# Tuning a nanobody against an XRE family regulator

The target is an XRE family transcriptional regulator from Haliangium ochraceum.

Target sequence: MSRELATTIGNAVRDGRKAFGLTQEQAAERLDICVDYYGRVERGIAIPSVSMLRRLAVAFGLDGNVLLGLSDADLDTSA

Starting nanobody, numbered sequentially along the chain: QVQLQESGGGLVQAGGSLRLSCAASGNSYLISVIGWYRQAPGKEREFVAAIFWDGGTNYADSVKGRFTISRDNAKNTVYLQMNSLKPEDTAVYYCASGGPRYWGQGTQVTVSS

Co-folded model of the target and the binder:
Amino acid sequence: MSRELATTIGNAVRDGRKAFGLTQEQAAERLDICVDYYGRVERGIAIPSVSMLRRLAVAFGLDGNVLLGLSDADLDTSA
Amino acid sequence: QVQLQESGGGLVQAGGSLRLSCAASGNSYLISVIGWYRQAPGKEREFVAAIFWDGGTNYADSVKGRFTISRDNAKNTVYLQMNSLKPEDTAVYYCASGGPRYWGQGTQVTVSS
């Protein structure tokens, strides 16, 4: 369960970075974090804290539902 | 929600300049990062330039030194200044945000030789 969520977050973060043409090093620099840690987040190895999730969403302008892998159907049925 | 509206496209001769505008409204954090993309006939949509919440920018290699992205926060408008235009810059240009998940309708830029 947590590995699935970590992979979902990592994929959304990677897609967000790539959409704006950034390398992992450039993305980590913008977030003021270690590139090794950033890479582990993208690969689903590291699970970011709630604070780091917010920073990732702001950094790439990500919809929080995309970042967490929630769809409109998930939101309707998970109530 | 997010609404994006491009403007400023048109026909220009090679070597000329155009300035595109992207008026953005909606959730403030979703529009804090805005990118420009373009799609030429028969090609996939490609990244052109982005501006981030801190004013930092990124550009595709094919446009570096010729295009400049900027933002007027008071107007929630992002600009793409396109200089030294080439025929291969001909495309529909889109602004987008939210990962990007939200797209404008697009504006046609045609560069004649």

Every structure and outcome here is a computer prediction, with nothing measured in a lab.

## 1. A50V

Suppose the binder gets A50V. What happens to binding?

Prediction: Binding increases.

In CDR2, both alanine and valine rest against target F20. Valine's two extra methyl groups probably fill the space beside that ring better. Although binder F52 loses contact with target L22, and binder W53 with target R30 and A59, this becomes the best design so far.

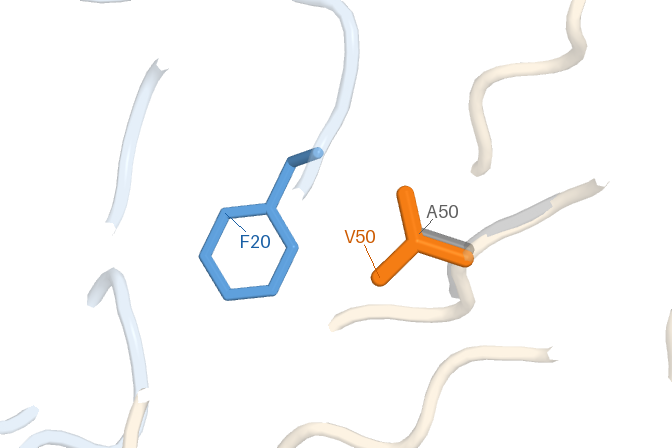
A50V beside target F20, with the old side chain gray, the new one orange and the target blue. Each close-up shows one of several predicted models, with close polar atoms joined by dashes; a bond that most other predictions lack is treated as absent in the text.

## 2. G99A and R101V

Would a variant with G99A and R101V beat the best design so far?

Prediction: Most likely, yes.

In CDR3, G99 only skims the target, whereas alanine meets target F20 and makes a backbone hydrogen bond to target G61. V101 replaces arginine's salt bridge to target D63 with simple packing, and binder Y102 loses its hydrogen bond to that aspartate. A better seated loop may outweigh those polar losses. Both mutations are kept, though their effects cannot be separated.

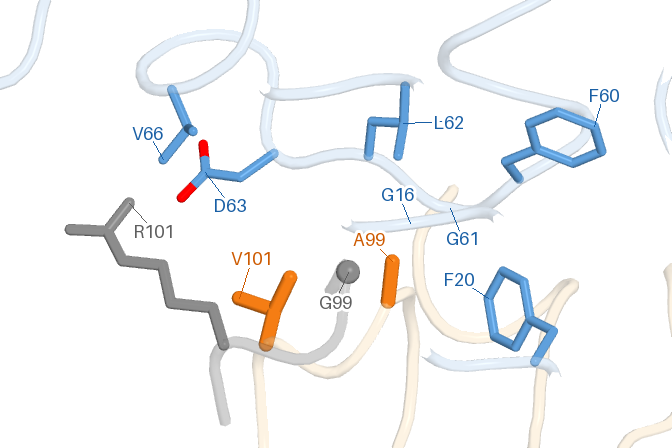
G99A and R101V near target F20, G61, D63 and V66.

## 3. F52H and G98Y

How does affinity change with F52H and G98Y?

Prediction: Modelled affinity falls sharply.

F52 in CDR2 lies against target F20 and R30, while G98 in CDR3 grazes target F20, F60 and G61. Histidine is more polar than phenylalanine, and tyrosine may not fit where glycine does. The variant cannot be placed reliably on the target, so these remain guesses. Neither mutation is kept.

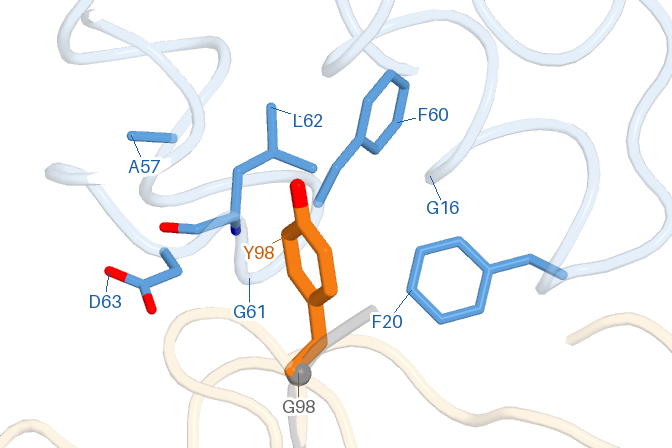
G98Y, overlaid on the earlier design's pose, near target F20, F60 and G61.

## 4. L30S and A99F

Does binding drop with L30S and A99F?

Prediction: Yes, it is expected to drop.

In CDR1, serine gives up leucine's contact with target G61. F99 reaches target A12, D15, L62 and V66 and adds a backbone hydrogen bond to D63, but leaves F20. Binder V101 also comes off target D63. The new contacts apparently fail to make up for the old, and the pair is discarded.

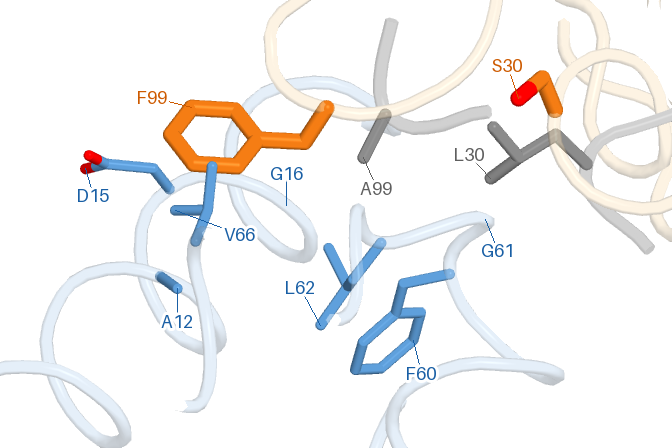
A99F and L30S with target A12, D15, G61, L62 and V66.

## 5. T57L and V101H

Does the T57L and V101H variant gain or lose affinity?

Prediction: It loses a great deal of computed affinity.

Binder position 57, in CDR2, holds no lasting contact either way. H101 only brushes target D63 and V66, and binder A99 loses target F20. Histidine may unsettle CDR3, though an indirect effect of the leucine is possible. Neither carries forward.

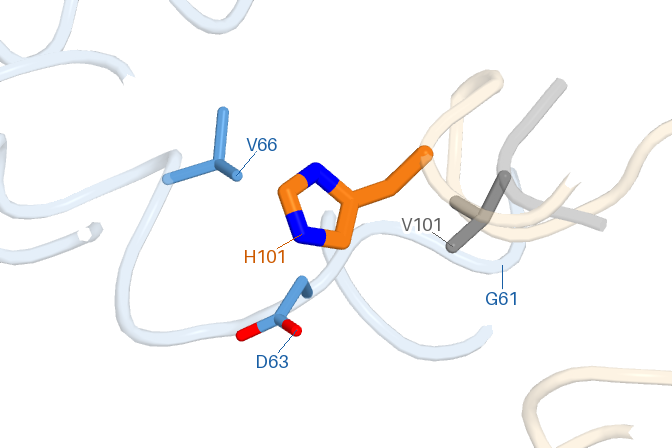
V101H beside target G61, D63 and V66.

## 6. V33M

If V33M is introduced, what happens to binding?

Prediction: Binding decreases steeply.

V33 in CDR1 nestles against target F20, F60 and G61. Methionine keeps the first two but trades G61 for A59. Nearby, binder Y29 loses its hydrogen bond to target G64, and binder L30 loses target G61. This single mutation suggests that a longer side chain pushes the loop out of place. Valine stays.

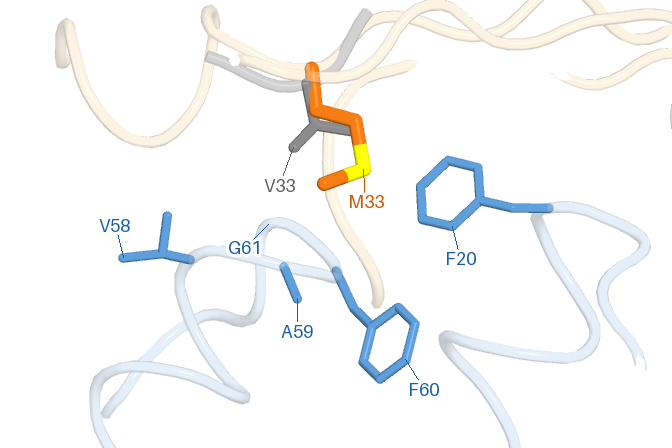
V33M among target F20, A59, F60 and G61.

## 7. L30Y and G56S

If built, would the L30Y and G56S variant outdo the best design so far?

Prediction: Probably not; it would fall short.

Binder position 30 shifts from target G61 to D63, and in CDR2, S56 and the T57 backbone gain hydrogen bonds to target R30. However, binder Y29 rearranges its contacts and binder V33 loses target G61. Disturbing CDR1 may cost more than the new bonds return, and the variant is set aside.

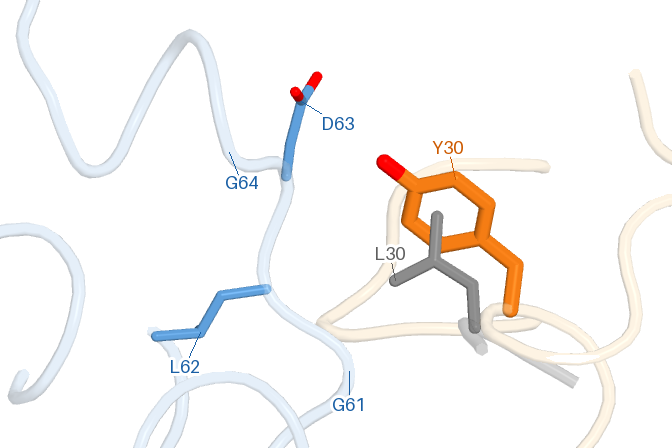
L30Y near target G61, L62, D63 and G64.

## 8. L30T and F52Q

What do L30T and F52Q do to affinity?

Prediction: Computed affinity plunges.

Threonine shortens the side chain that meets target G61, and glutamine removes the ring lying against target F20 and R30. Lost hydrophobic packing is a plausible cause, but no trustworthy bound structure emerges to confirm it. Both mutations are dropped.

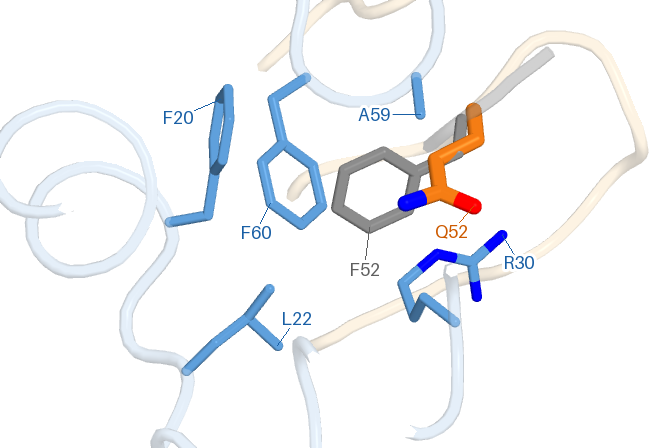
F52Q, overlaid on the earlier design's pose, near target F20, L22 and R30.

## 9. S32H and W53R

Do S32H and W53R weaken binding?

Prediction: No, modelled binding climbs.

In CDR2, W53 hardly reaches target A59, whereas arginine settles against target V58, perhaps because its flexible chain follows the surface more easily. Binder Y29 gives up its own contact with V58. Position 32 in CDR1 has no stable target contact before or after, though histidine could help indirectly. Both mutations join the best design so far.

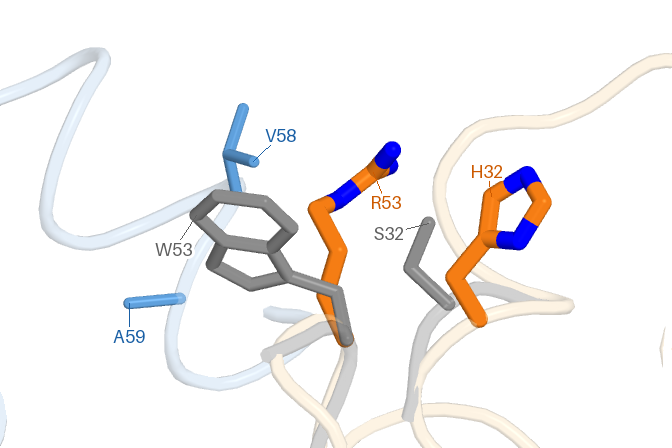
W53R and S32H with target V58 and A59.

## 10. V50A and T57K

Is affinity gained or lost with V50A and T57K?

Prediction: Affinity is expected to be lost.

Alanine still touches target F20, but binder A99 loses both that ring and its hydrogen bond to target G61. K57 sits at the edge of target R30, bringing like charges near each other. The result fits the earlier preference for valine, although lysine may share the blame. Neither is retained.

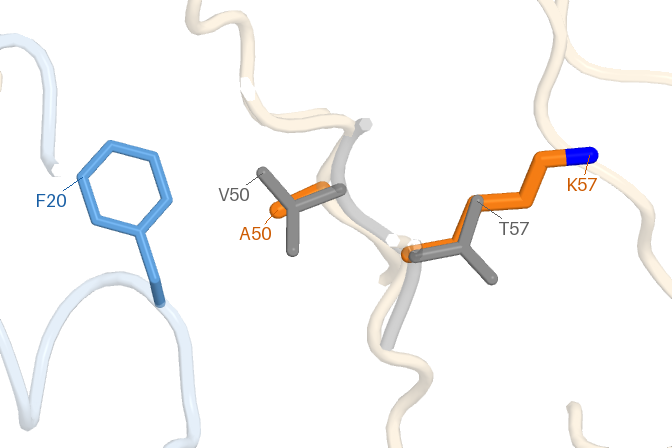
V50A and T57K with target F20.

## 11. V33Y and F52I

Suppose V33Y and F52I go in together. How does binding respond?

Prediction: Binding decreases greatly.

Both original residues press on target F20. Tyrosine may crowd valine's site, while isoleucine cannot offer phenylalanine's flat face. With no dependable model of the complex, the cause stays uncertain. The best design so far is unchanged.

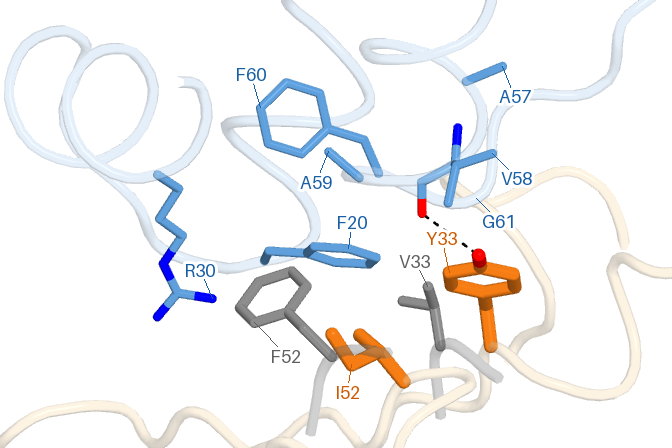
V33Y and F52I around target F20, R30, F60 and G61.

## 12. V33L and F52Y

Would V33L with F52Y bind better than the best design so far?

Prediction: Probably not; it would fall far short.

These look like mild mutations, adding one carbon and one hydroxyl, yet no convincing binding position is found. The fit around target F20 may be sensitive to exact shape as well as hydrophobicity. The pair is left behind.

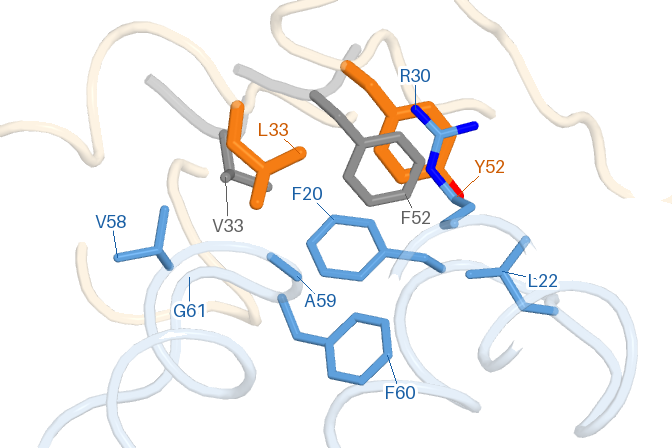
V33L and F52Y around target F20, L22, R30 and F60.

## 13. G56R and G98R

What change in affinity follows G56R and G98R?

Prediction: Modelled affinity falls a long way.

Binder G56 lies near target R30, where another arginine could be repelled. Binder G98 sits by target F20, F60 and G61, where room may be scarce. The complex is too uncertain to test either idea, and both glycines stay.

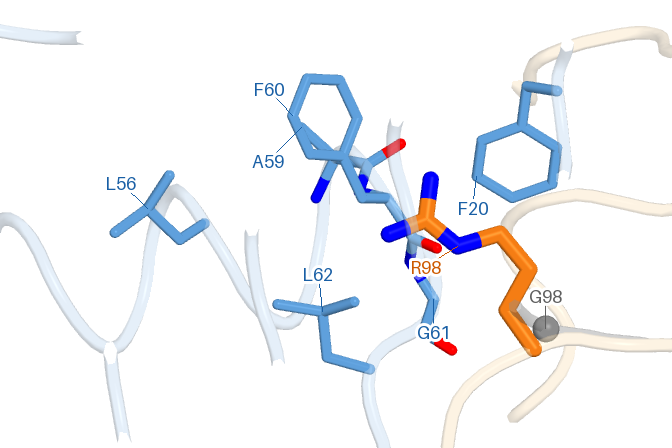
G98R, overlaid on the earlier design's pose, near target F20, F60 and G61.

## 14. L30M and G98T

Does binding decline with L30M and G98T?

Prediction: Yes, computed binding drops heavily.

Both new side chains touch target G61, L62 and D63, more than their predecessors reach. Yet binder A99 loses target F20 and its hydrogen bond to G61, while binder V101 loses target D63. A side chain at position 98 may dislodge the rest of CDR3, though methionine could contribute. Neither is adopted.

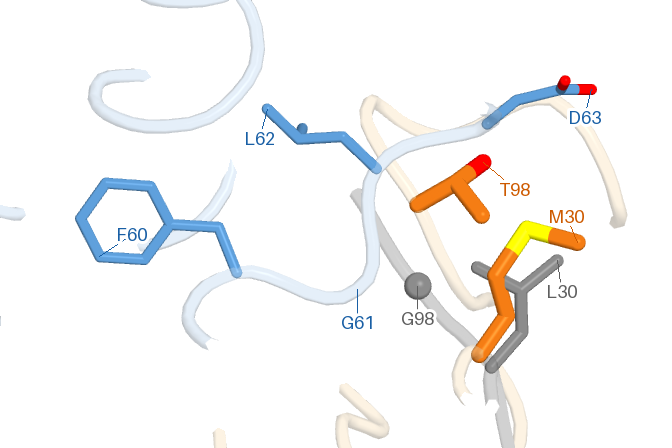
G98T and L30M beside target F60, G61, L62 and D63.

## 15. L30T and V33D

Does the binder gain or lose affinity with L30T and V33D?

Prediction: It loses much of its modelled affinity.

Aspartate would put a charge against target F20 and F60, where shedding water is likely costly, and threonine may miss leucine's contact with target G61. No reliable bound arrangement shows which matters more. The variant is rejected.

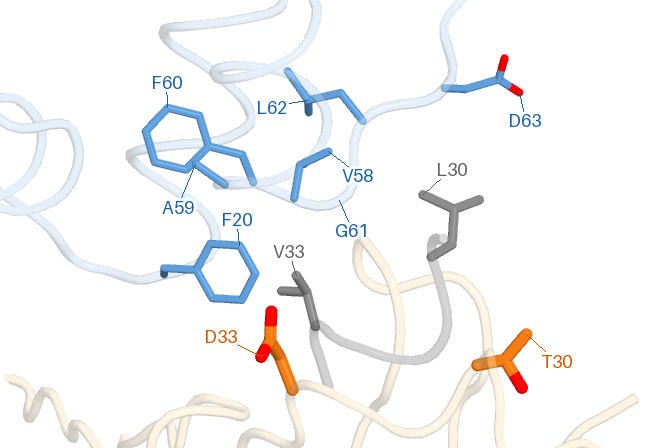
V33D and L30T near target F20, F60 and G61.

## 16. V33I and F52Y

What happens to binding if V33I and F52Y are introduced?

Prediction: Binding decreases sharply.

Y52 keeps phenylalanine's contacts with target F20 and R30. I33 holds target F20 and F60 but loses G61, and binder Y29 replaces R53 against target V58. These modest shifts do not readily explain so large a fall. Neither mutation is kept.

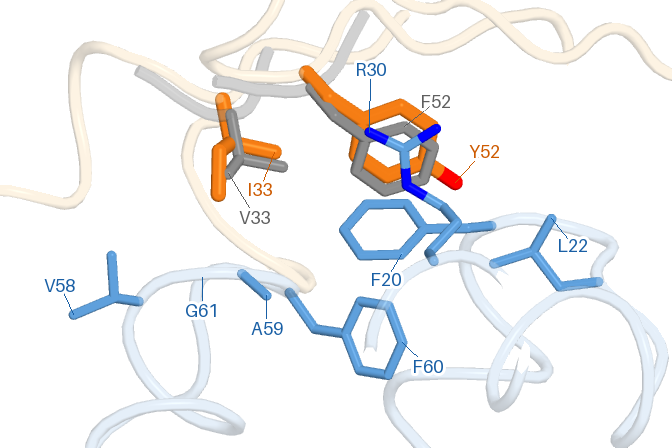
V33I and F52Y with target F20, R30, V58, F60 and G61.

## What this target wants from a binder

The best design overall is variant 9, which carries S32H, A50V, W53R, G99A and R101V. It is predicted to bind far better than the starting nanobody, with a confidently modelled interface.

Final sequence: QVQLQESGGGLVQAGGSLRLSCAASGNSYLIHVIGWYRQAPGKEREFVAVIFRDGGTNYADSVKGRFTISRDNAKNTVYLQMNSLKPEDTAVYYCASGAPVYWGQGTQVTVSS

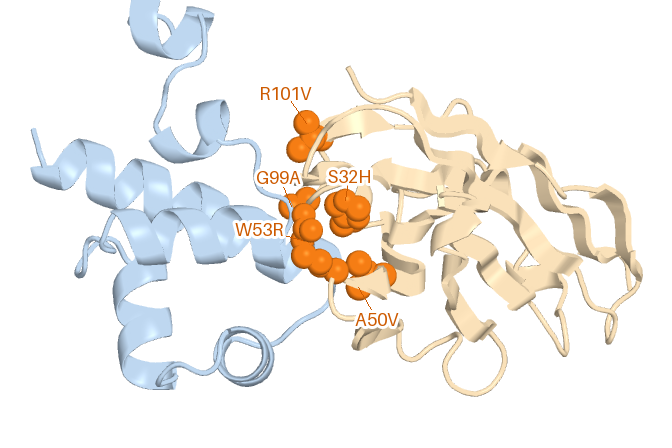
The final complex, with the target pale blue, the binder pale orange and side chains that differ from the start as orange spheres.

The predictions favor a close hydrophobic fit around target F20, built from binder V33, F47, V50, F52 and A99. Single mutations support valine over alanine at position 50 and over methionine at 33. Every variant replacing V33, F52 or G98 fares far worse, although F52 and G98 are only changed alongside other residues.

Polar contacts surround that core. Binder Y29 hydrogen bonds to the backbone of target L62 and G64, binder Y37 to that of target A19, binder N58 to that of target F20 and G21, and binder A99 to that of target G61. Binder D54 forms a salt bridge with target R30. Of these binder positions, only 99 is varied.

At the edges, the favored design places binder L30 on target G61, binder R53 on target V58 and binder V101 on target D63, where a salt bridge appears dispensable.

The predictions argue against extra bulk or charge at binder position 33, replacing phenylalanine at 52, and adding a side chain at 98. They also disfavor new contacts that come at the expense of position 99's hold on target F20 and G61.